# Fitting a minibinder to a Polyangiaceae general stress protein

A tryptophan stands out on one helix of the general stress protein from Polyangiaceae. Around it lie methionine, leucine and isoleucine, forming a hydrophobic patch bordered by arginines and neighbouring strands. A 64-residue minibinder against this site was edited in steps, each made on and compared with the best version so far, the working design. All structures and binding outcomes here came from computational prediction, and none was measured.

Target sequence, possibly a single domain: MAKDGNGHAAAMRKLRRLVKGIRVAMMTTTTEDGTLHSRPMATSEALDEDGALWFFTSAETEKVREINADHHVNVAYSDPENDRYVSITGMARVVRNKEKMQKLWSPMLRIWFPRGLDEPDIALLRVEVERAEYWDPSAGLLSAIVSRVRSAVTGNPGFPARHGRIDLRPEEETQRAA

Starting binder: MREFTDAEYAELRRQLLRLFQNGLPKNARDAYEYLRKNASDVISEISYDDFEEYVFAGGWSFFS

Co-folded model of the target and the binder:
């Protein structure tokens, strides 16, 4: 849980590091009939200071309608080349804040939004991250072998962590979910 | 990155549409290299990482 600032900040830094350099995630939403629907998403900002993910989108899409009906989402980052995977559980909301859009705006977005922020359908999705689960081979079997050899030479033990969990929920929610 | 003119964006958009309509390229890297070789100076001012994120993956992300 995020009972002290060091624990929460460390969890945030860990999650930020895990998704760094992974451009595209799969976002899963719940359809009207209760099934799951997924599509690729390009991350505009990964883990702002409040622990949120941000994505530009057209508001005139199925995912926006689905999110408005059910805010629960999963955002999954995959880096098969490095055998790294992150599953993020969170709550998504459509945001039309011009200030935030300007902050996240890249001129490159004009390729898809020719009128820039004047596009009538441009919007942001804000995903408040609640939990993440990860698989990271930097502490996996091969890393454990290298760390054991390094340990024998330096005396510094290696601690491979192939699978782990990160909890970024507010303290109130975390206490209730225990 | 400098701000591109409307004409520069239109040219880049046109070349991307041509590539996708023709069933090429197979991935973002091939598209980027093709455009750097055959396109205007605009693509040379775009890093591969920005291209992959905003141009290639962006179409899927923003509209699906």
């Amino acid at each position: 849980m995020a009972k002290d600032g060091n624990g929460h900040a460390a969890a945030m830094r860990k999650l930020r590091r895990l998704v760094k350099g992974i451009r595209v995630a799969m976002m899963t939403t719940t359809t009207e009939d209760g099934t799951l629907h997924s599509r690729p998403m390009a991350t505009s900002e990964a883990l702002d200071e409040d622990g949120a993910l941000w994505f530009f989108t057209s508001a005139e899409t199925e995912k926006v309608r689905e999110i408005n009906a059910d805010h629960h989402v999963n955002v999954a980052y995959s880096d098969p080349e490095n055998d790294r995977y992150v599953s993020i559980t969170g709550m998504a909301r459509v945001v039309r804040n011009k200030e935030k859009m300007q902050k996240l705006w890249s001129p490159m977005l004009r390729i898809w939004f020719p009128r820039g922020l004047d596009e009538p359908d441009i919007a942001l999705l804000r995903v408040e991250v609640e939990r993440a689960e990860y698989w990271d081979p930097s502490a996996g079997l091969l890393s454990a072998i290298v760390s054991r050899v390094r340990s024998a030479v330096t005396g510094n033990p290696g601690f491979p962590a192939r699978h782990g969990r990160i909890d970024l929920r507010p303290e109130e929610e975390t206490q209730r979910a225990a | 990155m400098r701000e591109f003119t409307d004409a520069e964006y239109a040219e880049l958009r046109r070349q991307l549409l041509r590539l996708f309509q023709n069933g090429l390229p197979k991935n973002a890297r091939d598209a980027y290299e093709y455009l750097r070789k055959n396109a205007s100076d605009v693509i040379s001012e775009i890093s591969y990482d920005d291209f992959e994120e905003y141009v290639f993956a962006g179409g899927w992300s923003f509209f699906s």

At the outset, the binder's first helix lay against target Pro107, Arg110 and Ile111. Its fourth helix reached target Arg23, Trp112 and the strands carrying Pro40 and Phe56.

## The strands and the tryptophan helix

The first step, p.Trp60Leu, was predicted to boost binding and was carried forward. In the binder's fourth helix, tryptophan had rested on target Pro40, whereas leucine only grazed it. A smaller side chain may have been easier to accommodate beside the strand, but the contacts alone did not explain the gain.

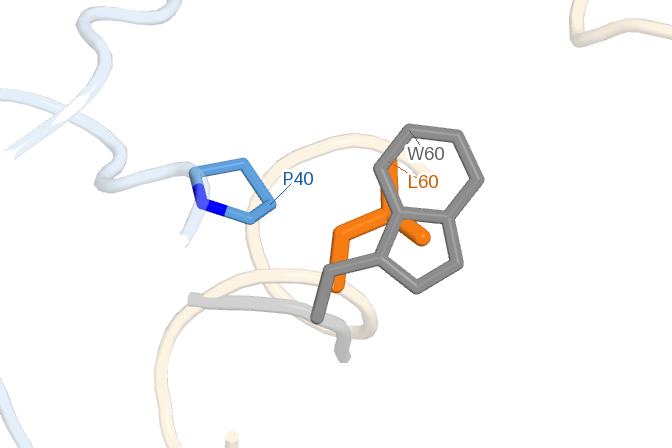
The p.Trp60Leu edit beside target Pro40, with the old side chain gray, the new one orange and target residues blue. Here and below, any dashes link polar atoms that lie close in one sampled model; the text counts only contacts that most of the models share.

In the first helix, p.Tyr9Phe left predicted binding essentially unchanged, so tyrosine stayed. Removing the hydroxyl cost a hydrogen bond to the backbone of target Pro107. The ring still met Arg110 and Ile111 and traded contact with Pro107 for Met108, suggesting that the ring mattered more than its hydroxyl.

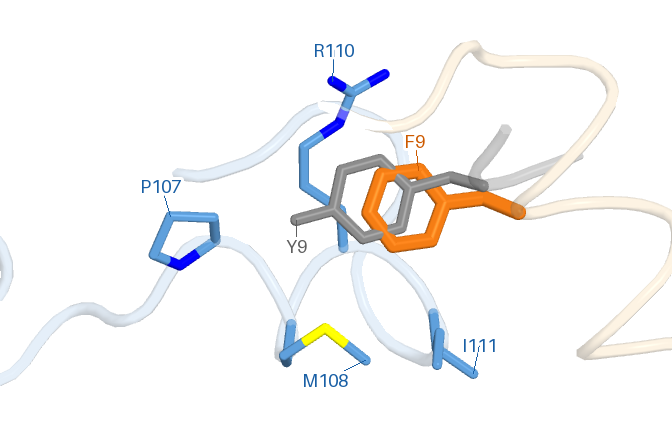
The p.Tyr9Phe edit with target Pro107, Met108, Arg110 and Ile111.

The pair p.Gly59Ala + p.Phe63Leu was predicted to boost binding, and both edits entered the working design. Alanine settled against target Trp112, which glycine had hardly reached, and may also have steadied the fourth helix. Leu63 kept the contact with Trp112 but gave up target Ser58 and Phe113.

Elsewhere, binder Phe4 met target Met108 and binder Leu60 met target Val24. Binder Arg13 and Val55 lost hydrogen bonds to target Arg110 and Trp112, respectively, and binder Glu52 lost a salt bridge to Arg23. Better hydrophobic fit may have outweighed these losses, though this step could not apportion the credit.

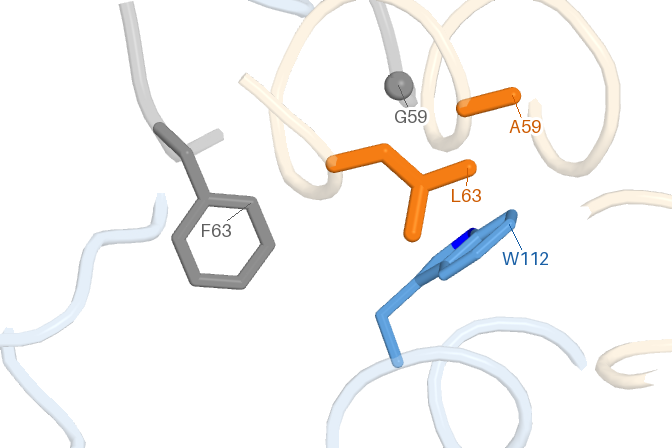
The p.Gly59Ala + p.Phe63Leu edits around target Trp112, with the old binder laid onto the new pose.

With p.Asp6Trp, the binder was predicted to bind more weakly, and the edit was dropped. This first-helix aspartate had formed a salt bridge with target Arg110, while tryptophan merely brushed Pro114 and Arg115. A charge pair had apparently been exchanged for a large ring with little to lie against.

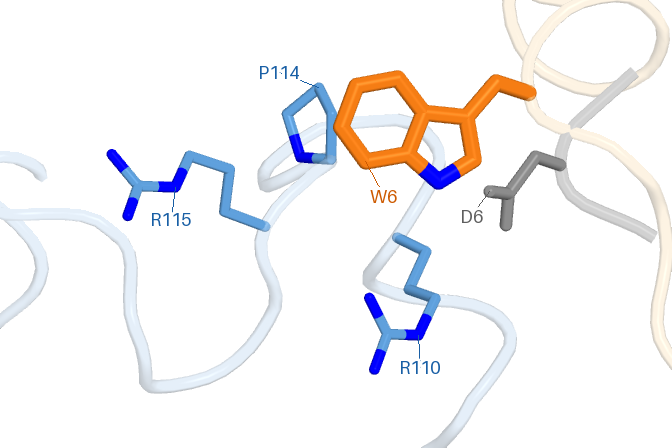
The p.Asp6Trp edit with target Arg110, Pro114 and Arg115.

## Along the binder's fourth helix

Next, p.Ala59Ile was predicted to diminish binding greatly, so alanine remained. Alanine had sat against target Trp112, but the variant could not be placed reliably on the target, leaving no new contacts to inspect. Isoleucine branches close to the backbone and may have crowded this spot or strained the helix.

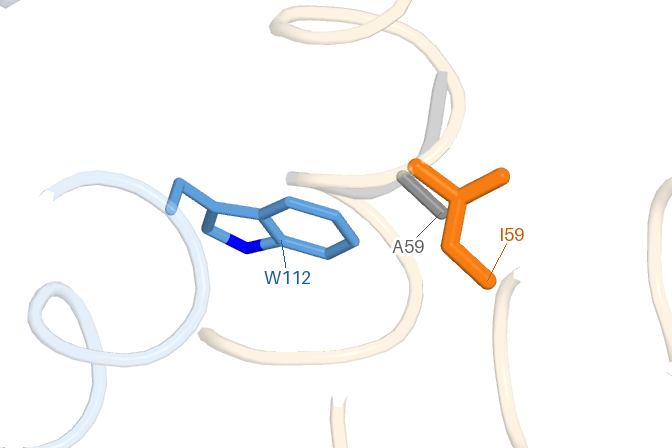
The p.Ala59Ile edit beside target Trp112.

The combination p.Tyr54Gln + p.Leu60Trp was predicted to bind far more weakly and was set aside. Binder Tyr54 had contacted target Ser106 and Met108, with a backbone hydrogen bond to Trp112, while Leu60 had touched target Val24 and Pro40. No dependable arrangement emerged for the variant. Tryptophan had already been the less favored residue at position 60, but each edit's share of this loss remained unknown.

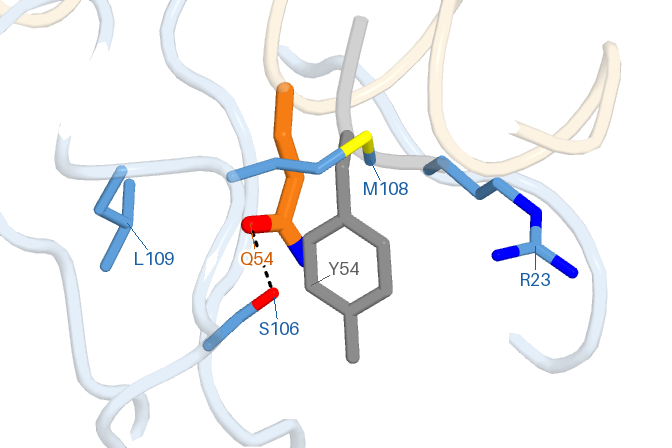
The p.Tyr54Gln edit with target Arg23, Ser106, Met108 and Leu109.

Restoring phenylalanine through p.Leu63Phe was predicted to diminish binding sharply, and leucine was retained. Either side chain touched target Trp112, but neighbouring binder Phe62 now lost contact with target Phe56. The larger ring may have disturbed its neighbour's seating. This step isolated a preference for Leu63, at least with Ala59 present.

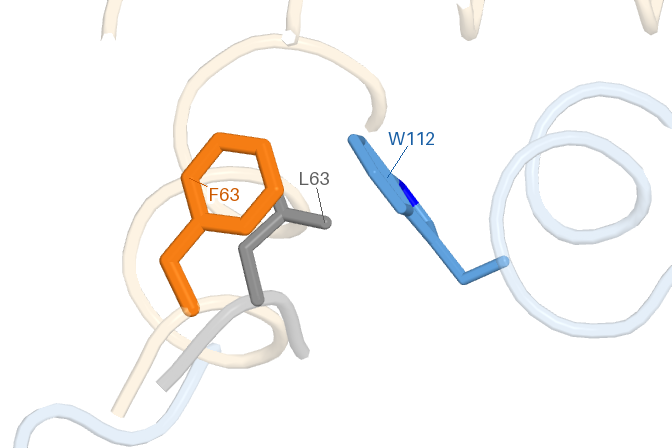
The p.Leu63Phe edit beside target Trp112.

The variant p.Leu16Gly + p.Ala59Leu was predicted to bind more weakly and was not kept. First-helix Leu16 had leaned on target Trp112, whereas glycine made no lasting contact. Leu59 still reached Trp112. Binder Asp49 and Asp50 gained interactions with target Arg23, and binder Ala57 with Val24, but binder Val55, Leu60 and Ser61 parted from target Ile111, Val24 and Met41, respectively. Lost hydrophobic cover, a more flexible helix or crowding at position 59 could each have contributed.

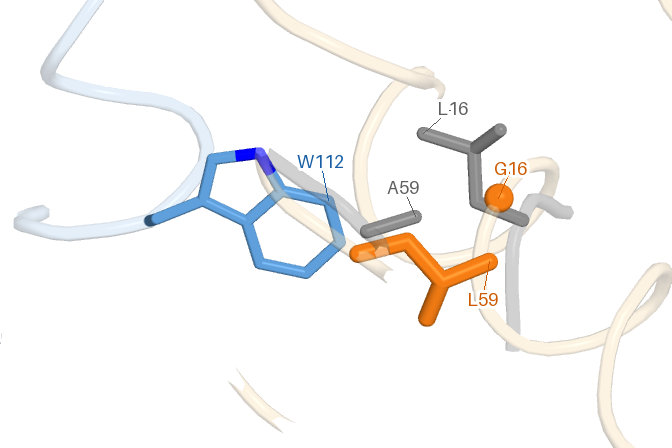
The p.Leu16Gly + p.Ala59Leu edits around target Trp112, with the old binder laid onto the new pose.

## Around target Arg23

The edit p.Ala57Gly was predicted to diminish binding severely and was discarded. The binder's alanine had tucked against target Ala42, and without its methyl group the model found no trustworthy placement. Because glycine also favors helices much less than alanine does, the loss may have involved both contact and shape.

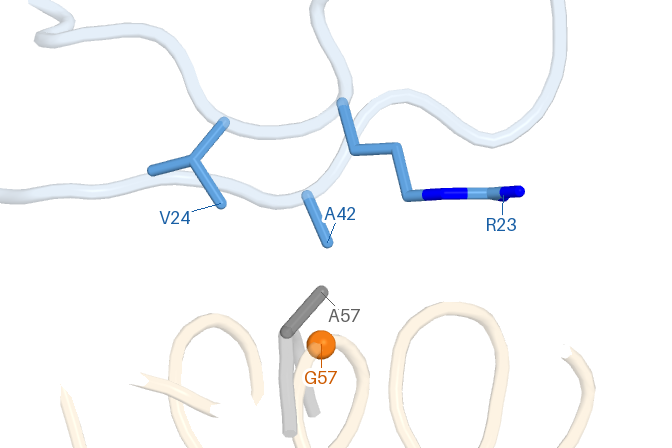
The p.Ala57Gly edit with target Arg23, Val24 and Ala42.

Together, p.Tyr54Asp + p.Ala57Phe were predicted to diminish binding, leaving the working design as it was. Aspartate kept only target Met108 among tyrosine's partners, and Phe57 met target Val24 instead of Ala42. Binder Phe20 gained contact with target Trp112 while Leu63 lost it. This suggested a shifted interface, for which neither edit could be singled out.

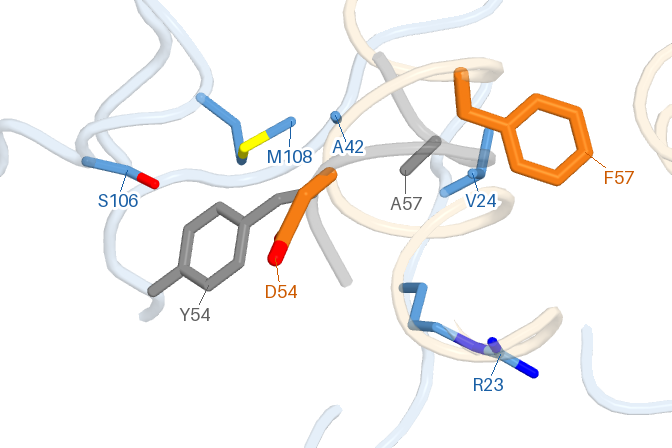
The p.Tyr54Asp + p.Ala57Phe edits with target Arg23, Val24, Ala42, Ser106 and Met108.

With p.Tyr54Glu, the binder was predicted to bind far more tightly and became the working design. Glutamate formed a salt bridge with target Arg23 and a hydrogen bond with Ser106 while staying against Met108. The backbone hydrogen bond to Trp112 disappeared. Binder Phe62 gained target Leu109, while binder Ile46 and Glu53 stopped resting on Met108 and Arg23, respectively.

Glutamate plausibly offered both the charge that glutamine lacks and the reach that aspartate lacks. That reading remained tentative, since those residues had been tried only alongside other edits.

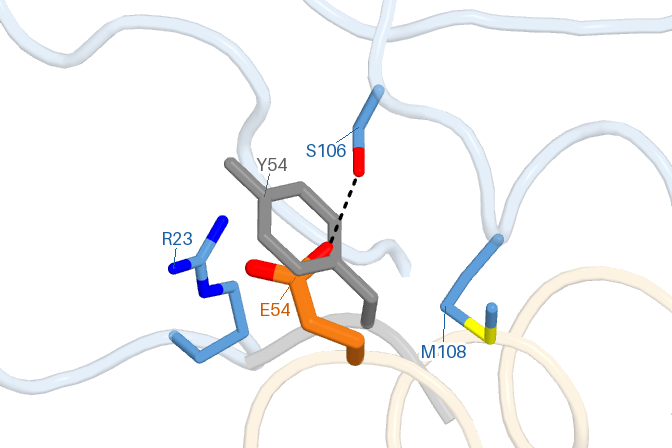
The p.Tyr54Glu edit with target Arg23, Ser106 and Met108.

## The hydrophobic face from target Met108 to Trp112

The pair p.Arg13Met + p.Leu63Ile was predicted to diminish binding greatly, and neither edit was adopted. Binder Arg13 had lain against target Ile111 and hydrogen-bonded to its backbone, while Leu63 had touched Trp112. The variant yielded no reliable complex. Methionine's side chain cannot donate that hydrogen bond, and isoleucine is shaped differently from leucine, so either or both could have been responsible.

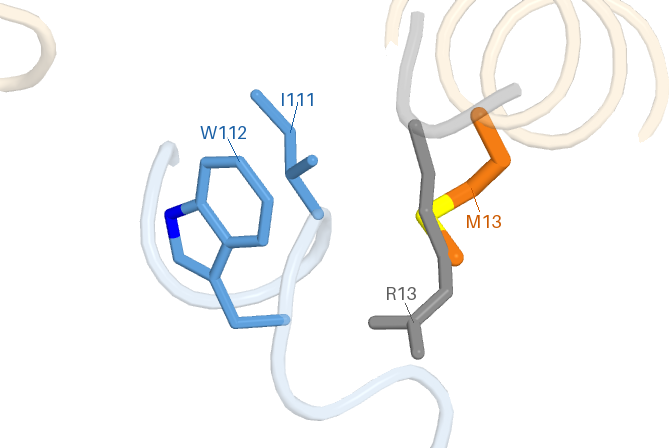
The p.Arg13Met edit with target Ile111 and Trp112, with the variant laid onto the earlier design's pose.

In the fourth helix, p.Gly58Leu was predicted to boost binding and joined the working design. Glycine had scarcely touched target Trp112, whereas leucine nestled against Met108 and Leu109. Binder Arg13 gained target Trp112 and binder Phe62 gained Thr57, although binder Val55 lost Ile111 and binder Ala59 lost Trp112. Leucine probably filled available hydrophobic space while supporting the helix.

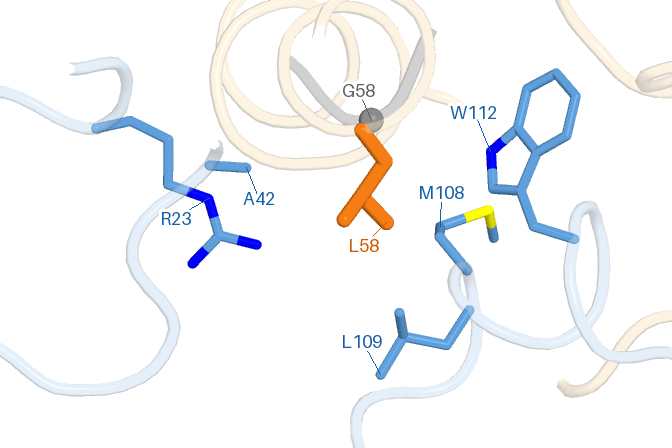
The p.Gly58Leu edit with target Arg23, Ala42, Met108, Leu109 and Trp112.

At the binder's amino terminus, p.Met1Trp was predicted to diminish binding steeply, so methionine stayed. Both residues contacted target Met108. Binder Glu53 came to rest on target Arg23 and binder Leu58 on Ala42 and Trp112, while binder Leu60 left Pro40. These distant changes hinted at repositioning but did not explain so large a loss.

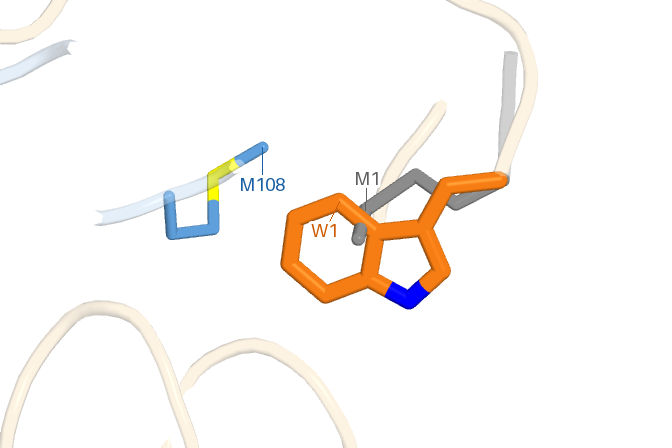
The p.Met1Trp edit beside target Met108.

The combination p.Tyr9Phe + p.Glu53Asn made no appreciable difference to predicted binding and was not carried forward. Phe9 lost the hydrogen bond to target Pro107 but stayed against Pro107, Met108, Arg110 and Ile111. Asn53 preserved a backbone hydrogen bond to target Arg23, an interaction that apparently did not need glutamate's charge.

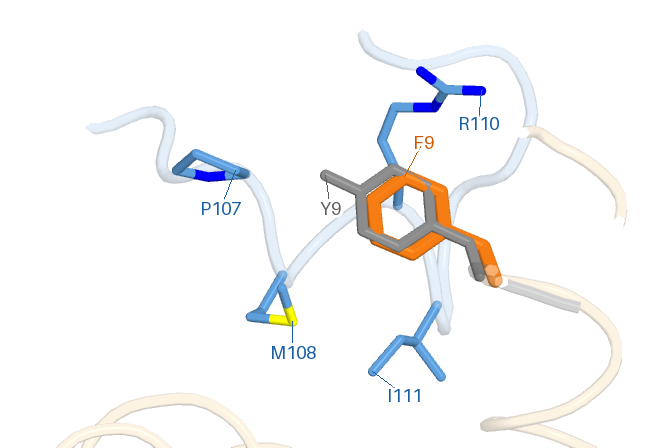
The p.Tyr9Phe edit among target Pro107, Met108, Arg110 and Ile111.

## The interface as a whole

The best design carried p.Tyr54Glu + p.Gly58Leu + p.Gly59Ala + p.Trp60Leu + p.Phe63Leu. It was predicted to bind far more tightly than the starting binder, and its interface was modelled with confidence.

Final binder: MREFTDAEYAELRRQLLRLFQNGLPKNARDAYEYLRKNASDVISEISYDDFEEEVFALALSFLS

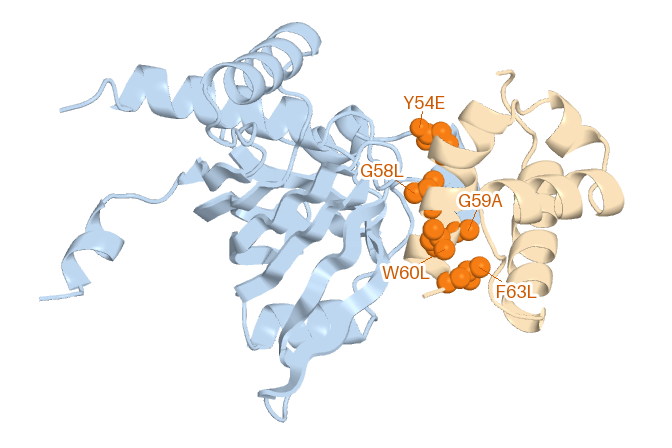
The whole final complex, with the target pale blue, the binder pale orange and side chains that differ from the start as orange spheres.

The predictions favored hydrophobic cover of the target's tryptophan helix. Binder Leu12 and Leu16 lay on Ile111, Leu16 and Leu63 on Trp112, and Leu58 on Met108 and Leu109, while binder Phe62 spanned target Phe56, Trp112 and Phe113. At binder position 9, tyrosine and phenylalanine served about equally. Around this core, the favored design paired acidic side chains with target arginines, Asp6 with Arg110 and Glu54 with Arg23, and kept binder Arg13 hydrogen-bonded to the backbone of Ile111.

Added bulk suited only some places. The predictions favored alanine at binder positions 57 and 59 and leucine at 58, 60 and 63. They argued against tryptophan at 1, 6 or 60, glycine at 57, isoleucine at 59 and, alongside Ala59, phenylalanine at 63.